# Side-chain replacements in a nanobody designed against Arginase-1

Target, Arginase-1: MCPLSFRVTAGDKQLDTVPVQQKESGDSMSSKPKSIGIIGAPFSKGQPRGGVEKGPAALRSAGLVEKLKETEYDVKDYGDLAFADVPNDCSFQIVKNPRSVGKADEQLAGVVAEVQKSGRVSVVLGGDHSYIIKTLGIKYFSMTEVDKLGIGKVMEETFSYLLGRKKRPIHLSFDVDGLDPAFTPATGTPVLGGLSYREGLYITEEIYKTGLLSGLDIMEVNPALGKTPEEVARTVNTAVALTLSCFGTAREGNHKPGVDYLNPPK

Starting nanobody: EVQLVESGGGLVQAGGSLRLFCAASGFTAGYDFKAWLRQAPGKRREWVALILSDELTLYADSVKDRFTISRDNAKNTVSLQMNSLKPEDTAIYFCARITLPGNSLWGQGTQVTVSS

Co-folded model of the target and the binder:
């Protein structure tokens, strides 16, 4: 069971870090525009099969950057990281190319820190999760709690636990392997009975509503593992939708973000 | 109305080459995925190649290293270069725009016949 947690990092210690612009009620009173920094991390060396390194390119080809620019956010694309090959890097039984993985973690952490220091929410378009999980902290929602409580109560309890009465930066790491393969079939380790599409969007919408998102990782999109073009498109478009939802894009046919129609103001 | 029109099919000897073209009209080019599929006589339609970007292309195992998909975003066209053709490549080839399930758009197809 993997409870939701937040890690605020500067190097290898858990520290308060980097000012992050937050979306709050009364956005017209903000003195700075909300900002996003996009970083491609096309890593595949932590997995037994290649192709996940193409995840960032697939997300860009689906128009992710342009669609984010259609929001109220100022978007800067920092491009994809280029990682030096380590000659004769050996496979370890579980993690391939362990020296290359360690070096990639250092490069990624540095770029994320620069993006966040510039006042931008970092959006990492991942390859495999082995690099990002080690560097940026992990959030997986427990399916046991989803089965018992429903995603609404799970998210409520998660925020209560992690934030309590304080506002702290939130980092969301979303591995598309966690969704049912009906929605994200082009992934390396699909799990039948994973999160539904609606549950995935609920999570990202609730993260957006906090106004505390400081970093987002979208991981494990692998175009090479789709059995048909439709499977590839479905996986990529689902990951794009989750990303846009983190930044306030409403579902078609849903209520406008920021309006509580169940509890309207009087 | 949205239309996809394939061209460039024909008869070719085994080992030869052929280039197919697909022109799209009647919609704004967007962030959609384009593909080539084929249907041989008596068989169901199968995918051949998919292009997500100039740098990101995917191929069915049966055509990998022999076929190359490319596109011209400014003209909203897609092409398929087919090299080292085999008799089993004989099929009607369709250009397709791939979207969410149930929204794929296909052309009328172009015949490719590879003689032994």
């Amino acid at each position: 069971m993997c409870p939701l947690s937040f890690r605020v990092t500067a190097g290898d210690k858990q520290l308060d870090t980097v000012p992050v612009q937050q979306k709050e009620s009364g956005d017209s009173m903000s003195s700075k525009p909300k900002s996003i920094g996009i970083i491609g991390a096309p890593f595949s060396k932590g997995q037994p099969r290649g192709g996940v390194e193409k995840g960032p390119a697939a997300l860009r080809s689906a128009g992710l950057v342009e669609k984010l620019k259609e929001t109220e956010y100022d978007v800067k694309d920092y491009g994809d990281l280029a990682f030096a090959d380590v000659p004769n890097d050996c496979s370890f039984q579980i993690v391939k190319n362990p020296r290359s993985v360690g070096k990639a973690d250092e490069q990624l952490a540095g770029v994320v820190a620069e993006v966040q220091k510039s006042g931008r929410v970092s959006v990492v378009l991942g390859g495999d999760h082995s690099y990002i999980i080690k560097t940026l902290g992990i959030k997986y929602f427990s399916m046991t709690e989803v089965d018992k409580l429903g995603i609404g109560k799970v998210m409520e309890e998660t925020f209560s636990y992690l934030l309590g009465r304080k506002k702290r930066p939130i980092h969301l790491s979303f591995d598309v392997d966690g969704l049912d393969p009906a929605f994200t079939p082009a992934t390396g380790t699909p799990v039948l009975g994973g999160l539904s599409y609606r549950e995935g969007l609920y999570i990202t919408e609730e993260i957006y509503k906090t106004g505390l998102l400081s970093g987002l990782d979208i991981m494990e999109v692998n175009p090479a593992l789709g059995k048909t073009p439709e499977e590839v498109a479905r996986t990529v478009n689902t990951a794009v939708a989750l990303t846009l939802s983190c930044f306030g894009t409403a579902r078609e046919g849903n209520h406008k973000p920021g309006v509580d129609y169940l509890n309207p103001p009087k | 109305e949205v239309q996809l029109v394939e061209s460039g099919g024909g008869l070719v000897q085994a080992g030869g080459s052929l280039r197919l073209f697909c022109a799209a009209s009647g919609f704004t080019a967007g962030y959609d995925f384009k593909a080539w599929l084929r249907q041989a006589p008596g068989k169901r339609r199968e995918w051949v190649a998919l292009i997500l970007s100039d740098e990101l292309t995917l191929y069915a195992d049966s055509v990998k290293d022999r076929f190359t998909i490319s596109r011209d975003n400014a003209k909203n066209t897609v092409s398929l270069q087919m090299n080292s053709l085999k008799p089993e490549d004989t099929a009607i080839y369709f250009c397709a725009r791939i979207t969410l399930p149930g929204n794929s758009l296909w052309g009328q197809g172009t015949q490719v016949t590879v003689s032994s």

The site is mostly helical and joins two stretches of the target, Lys54 to Glu66 and Pro223 to Thr238. Binder Tyr31 (CDR1), Leu52 and Leu56 (CDR2) face the first stretch, while Ala35, Trp47, Leu50, Leu58 and Ile98 face the second. Binder Phe33 spans both. Numbering is sequential along each chain and follows no antibody scheme.

All structures and binding outcomes here come from computation, not measurement. Each round modifies the best design so far, and every replacement is in the binder.

## The hydrophobic center and its neighbors

Round 1 combines Leu50Val, Leu58Ile and Ile98Lys, and the model expects greatly diminished binding. The original side chains cover target Pro229 and Val232, Pro223 and Ala224, and Pro229 and Glu230, respectively. The variant cannot be placed reliably. Lysine might pair with target Glu230, but it also brings charge to a nonpolar patch, and the three effects cannot be separated.

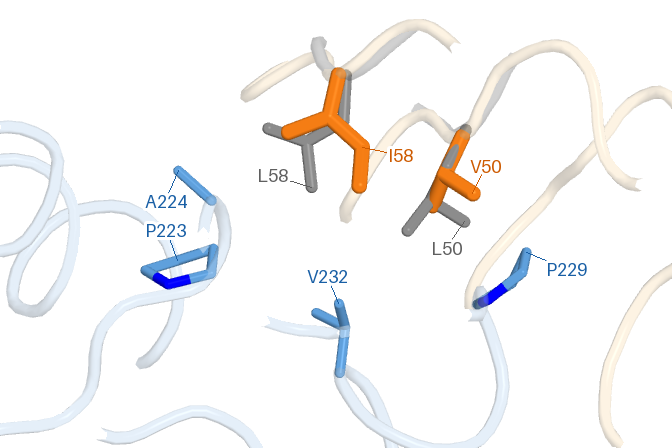
Leu58Ile and Leu50Val are laid onto the earlier pose near target Pro223, Ala224, Pro229 and Val232, with old side chains gray, new ones orange and target residues blue. Each close-up shows one of several predicted models, with close polar atoms joined by dashes; the text counts only contacts that most of the models share.

In round 2, incorporating Phe33Leu is predicted to reduce affinity sharply. The phenyl ring rests against target Ala62, Ala233 and Val236, whereas leucine yields no dependable complex. Although still hydrophobic, it is probably too small to span both stretches.

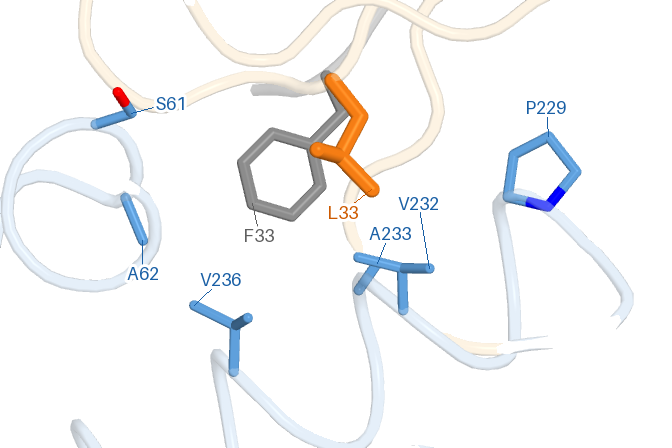
Phe33Leu is shown with target Ala62, Ala233 and Val236.

In round 3, Thr57Ala is expected to raise affinity, and it is carried forward. Neither residue makes a persistent contact with the target, so the contacts do not explain the gain.

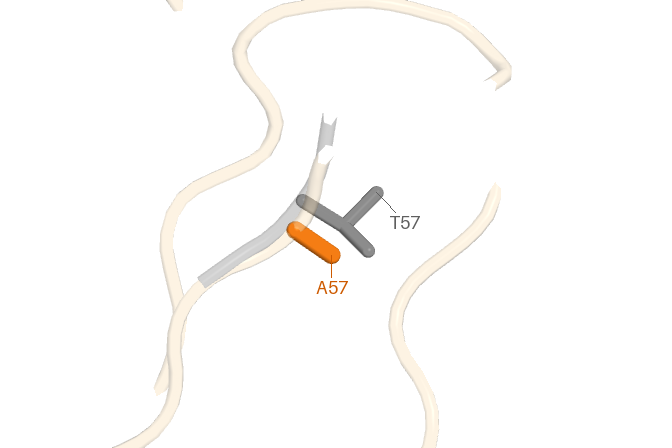
Thr57Ala is shown, with no target residue close enough to draw.

Upon Ala35Ile, Leu58Val and Pro101Asp in round 4, the modelled complex forms far less readily. Binder Ala35 meets target Pro229, binder Leu58 meets Pro223 and Ala224, and binder Pro101 has no stable partner. The variant's placement is uncertain. Crowding at position 35 and lost reach at 58 are plausible causes, though neither is isolated.

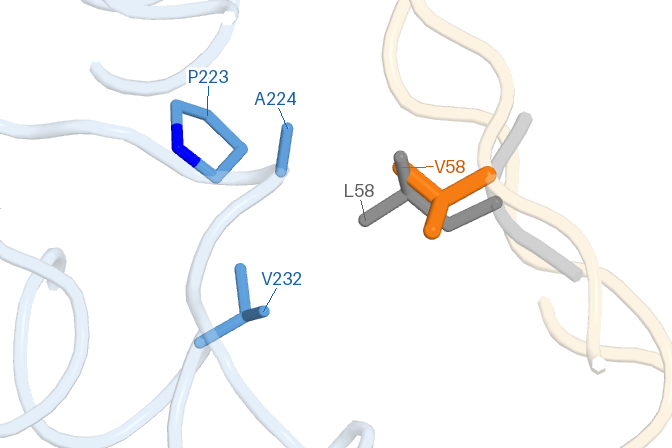
Leu58Val is shown with target Pro223, Ala224 and Val232.

## The CDR1 and CDR2 contacts

Given Tyr31His in round 5, the model expects weaker binding. Histidine keeps tyrosine's contacts with target Ala62 and Gly63 but loses Glu66, suggesting that the longer ring covers this edge better. Elsewhere, binder Leu56 gains target Pro223, and binder Ala35 loses Pro229.

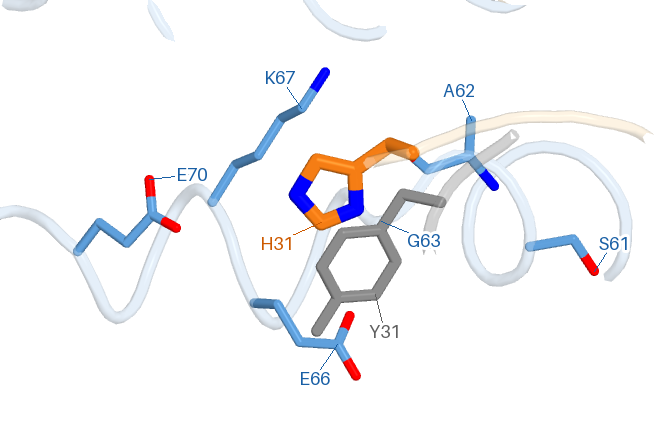
Tyr31His is shown with target Ala62, Gly63 and Glu66.

Incorporating Ala35Thr in round 6 greatly reduces predicted affinity. Alanine's methyl group lies against target Pro229, and with threonine no convincing arrangement emerges. There appears to be little room for a branched side chain.

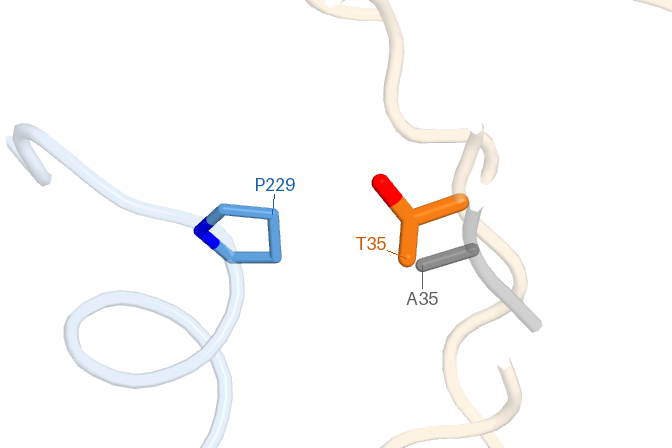
Ala35Thr is shown beside target Pro229.

In round 7, Leu52Gly is expected to lower affinity substantially. Leucine contacts target Ala58, and its backbone hydrogen-bonds to target Ser61. The variant has no well-defined binding mode. Glycine could still supply that backbone bond, so lost nonpolar surface or added loop flexibility is the likelier cause.

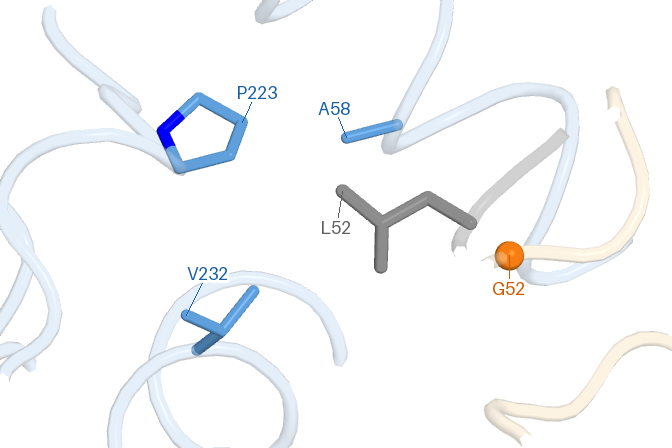
Leu52Gly is laid onto the earlier pose near target Ala58, Pro223 and Val232.

Upon Leu58Met in round 8, the complex is predicted to form less readily. Methionine retains target Pro223 and Ala224, and binder Ile98 gains target Ala233. These contacts do not account for the loss, although ordering a more flexible side chain may carry a cost.

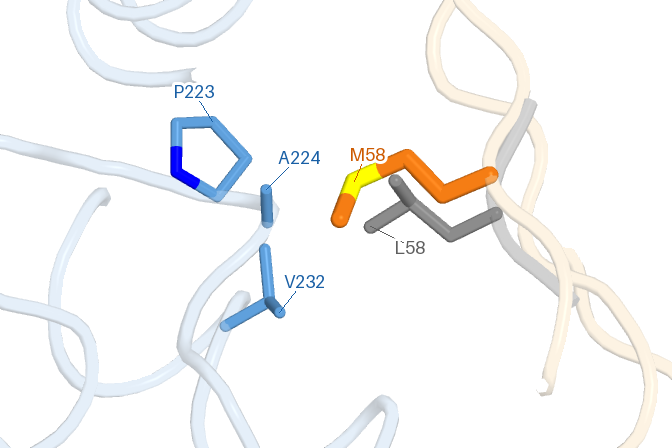
Leu58Met is shown with target Pro223, Ala224 and Val232.

Given Tyr31Asp, Leu52Arg and Ser104Leu in round 9, the model expects much poorer binding. Beforehand, tyrosine covers target Ala62, Gly63 and Glu66, leucine covers Ala58, and serine only grazes Glu230. Afterward, no trustworthy complex is found. Charges may suit the alanine-rich surface poorly, and aspartate could repel target Glu66, but no single replacement can be blamed.

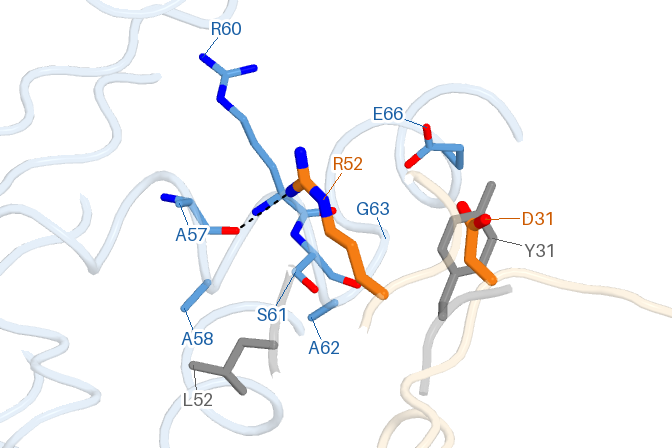
Tyr31Asp and Leu52Arg are shown with target Ala58, Ser61, Ala62, Gly63 and Glu66.

## The rims at target Arg234 and Ser61

In round 10, incorporating Leu100Tyr is predicted to boost affinity greatly. Leucine at this CDR3 position touches target Asn237, while tyrosine lies against Ala233 and Arg234. Its broad ring probably covers more of the helix, and aromatic faces often pair well with arginine. It joins Thr57Ala in the best design so far.

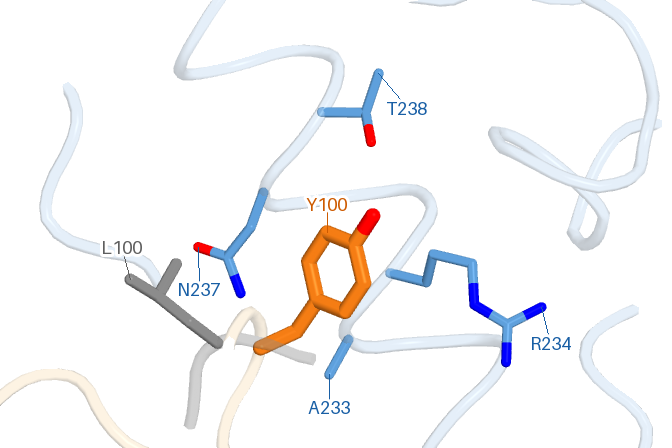
Leu100Tyr is shown with target Ala233, Arg234, Asn237 and Thr238.

In round 11, Ala29Ser, Gly30Ile and Asp54Glu together are expected to raise affinity, and all three are kept. None of the original residues holds a steady contact, and of the new ones only Ile30 brushes target Ser61. Binder Ser53 also settles against Ser61. A small adjustment of CDR1 and CDR2 may be responsible, but the credit belongs to the set.

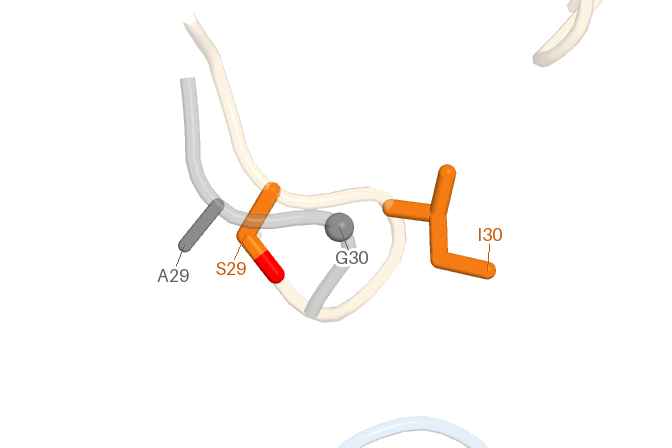
Gly30Ile and Ala29Ser are shown, with no target residue close enough to draw.

Upon Ser53Arg in round 12, the modelled complex forms less readily. Arginine still touches target Ser61 and adds a salt bridge to Glu66, but serine's hydrogen bond to Ser61 disappears. Binder Phe33 also trades target Ser61 for Val232. A salt bridge at the rim may not repay the loss of a compact hydrogen bond.

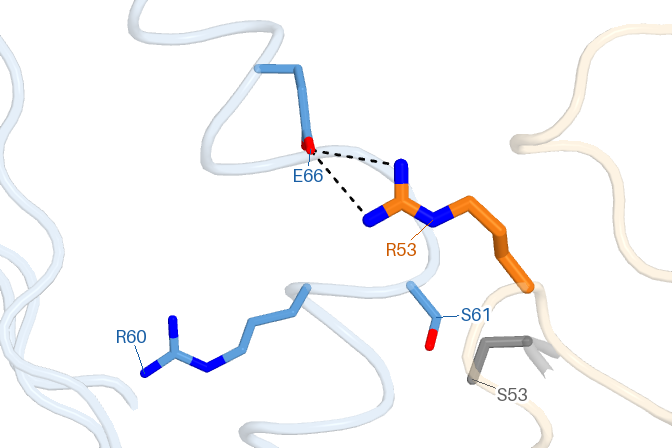
Ser53Arg is shown with target Arg60, Ser61 and Glu66.

## The surface around target Pro223 and Pro229

Given Leu50Tyr in round 13, the model expects diminished binding. Tyrosine keeps target Pro229 and Val232 and adds a hydrogen bond to the backbone of Pro223. Binder Phe33 again exchanges target Ser61 for Val232, suggesting that the extra bulk disturbs the neighboring fit by more than the new bond is worth.

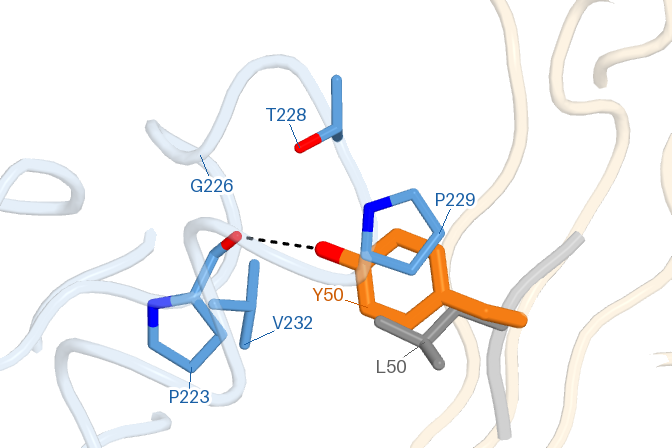
Leu50Tyr is shown with target Pro223, Pro229 and Val232.

Incorporating Phe33Tyr, Leu56Met and Ile98Pro in round 14 severely reduces predicted affinity. Binder Tyr33 keeps target Ala233 and Val236 and gains Val232, but loses Ser61 and Ala62. Binder Met56 adds target Pro223 to Lys54, Ala57 and Ala58, while binder Pro98 retains Pro229 and Glu230. Position 33 no longer bridging the two stretches could explain the result, although methionine's flexibility or proline's constraint on CDR3 may contribute.

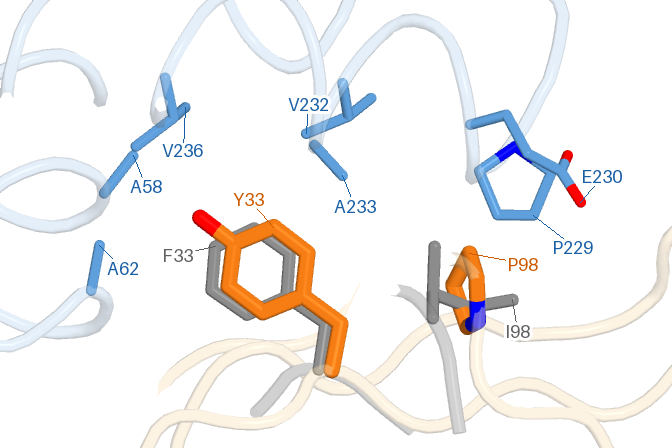
Phe33Tyr and Ile98Pro are shown with target Ala62, Pro229, Glu230, Val232, Ala233 and Val236.

In round 15, Ala35Arg is expected to lower affinity markedly. Alanine's contact with target Pro229 gives way to a complex that cannot be modelled with confidence. As with threonine, and with isoleucine in combination, the side chain is probably too large for the space.

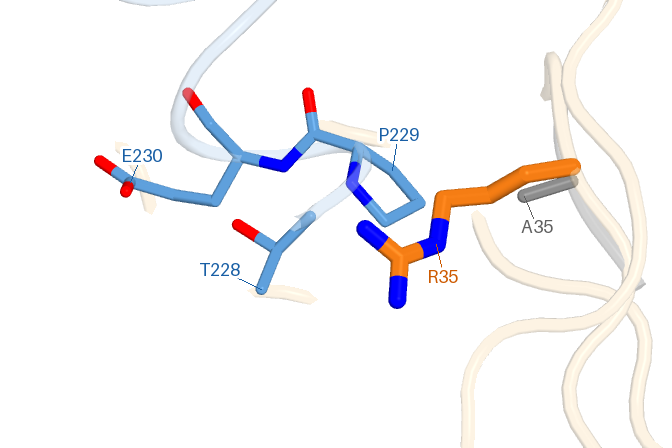
Ala35Arg is laid onto the earlier pose near target Thr228, Pro229 and Glu230.

Upon Leu58Phe in round 16, the complex is predicted to form about as readily, and leucine is retained. Leucine at this stage touches only target Pro223, while phenylalanine also reaches Lys54 and Ala224. The position seems to accept a ring without benefiting from the wider contact.

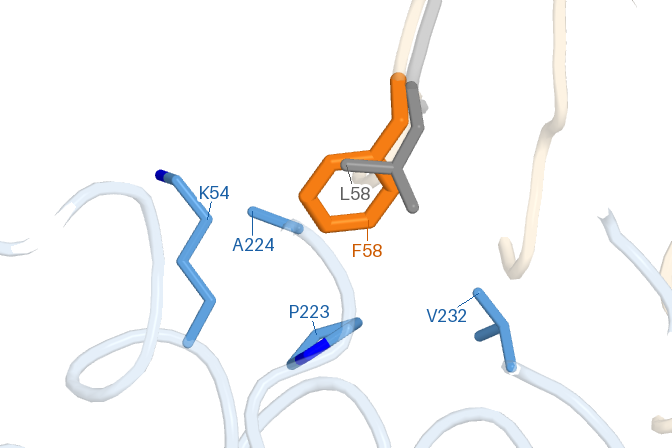
Leu58Phe is shown with target Lys54, Pro223, Ala224 and Val232.

## The whole interface

The best design overall carries Ala29Ser, Gly30Ile, Asp54Glu, Thr57Ala and Leu100Tyr. Its interface is modelled with confidence, and its predicted binding is far better than that of the starting nanobody.

Final nanobody: EVQLVESGGGLVQAGGSLRLFCAASGFTSIYDFKAWLRQAPGKRREWVALILSEELALYADSVKDRFTISRDNAKNTVSLQMNSLKPEDTAIYFCARITYPGNSLWGQGTQVTVSS

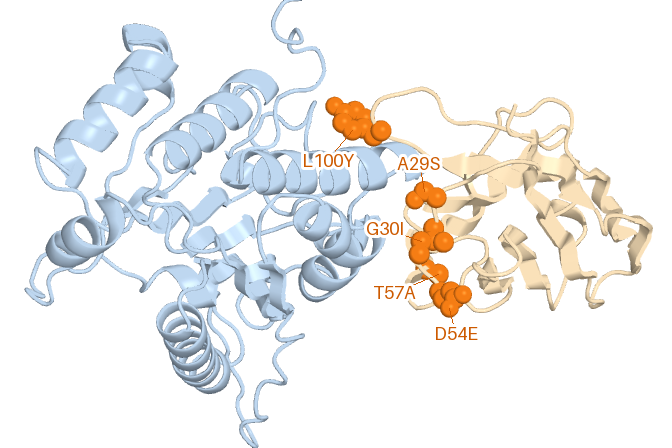
The final complex is shown with the target pale blue, the binder pale orange and side chains that differ from the start as orange spheres.

The predictions favor a closely fitted, mostly nonpolar face against this target's alanines, prolines and valines. Binder Phe33 bridges the two stretches, and a small Ala35 sits against target Pro229 alongside binder Leu50, Ile98 and Trp47. That tryptophan, which is never varied, also hydrogen-bonds to the backbone of target Lys227. Binder Leu52 and Leu56 cover the helix around target Ala58, and either leucine or phenylalanine at binder position 58 suits target Pro223.

At the edges, the predictions favor binder Tyr31 reaching target Glu66, binder Ser53 hydrogen-bonding to target Ser61, and especially binder Tyr100 against target Ala233 and Arg234. They also favor binder Ala57 and the set of Ser29, Ile30 and Glu54, despite little or no direct contact.

They disfavor enlarging binder position 35, shrinking 31, 33 or 52, and placing methionine at 58. Combinations that bring charge onto the nonpolar face also fare poorly. An added hydrogen bond or salt bridge is no guarantee of improvement, since binder Tyr50 and Arg53 each make one and both are predicted to bind less well than the smaller residues they replace.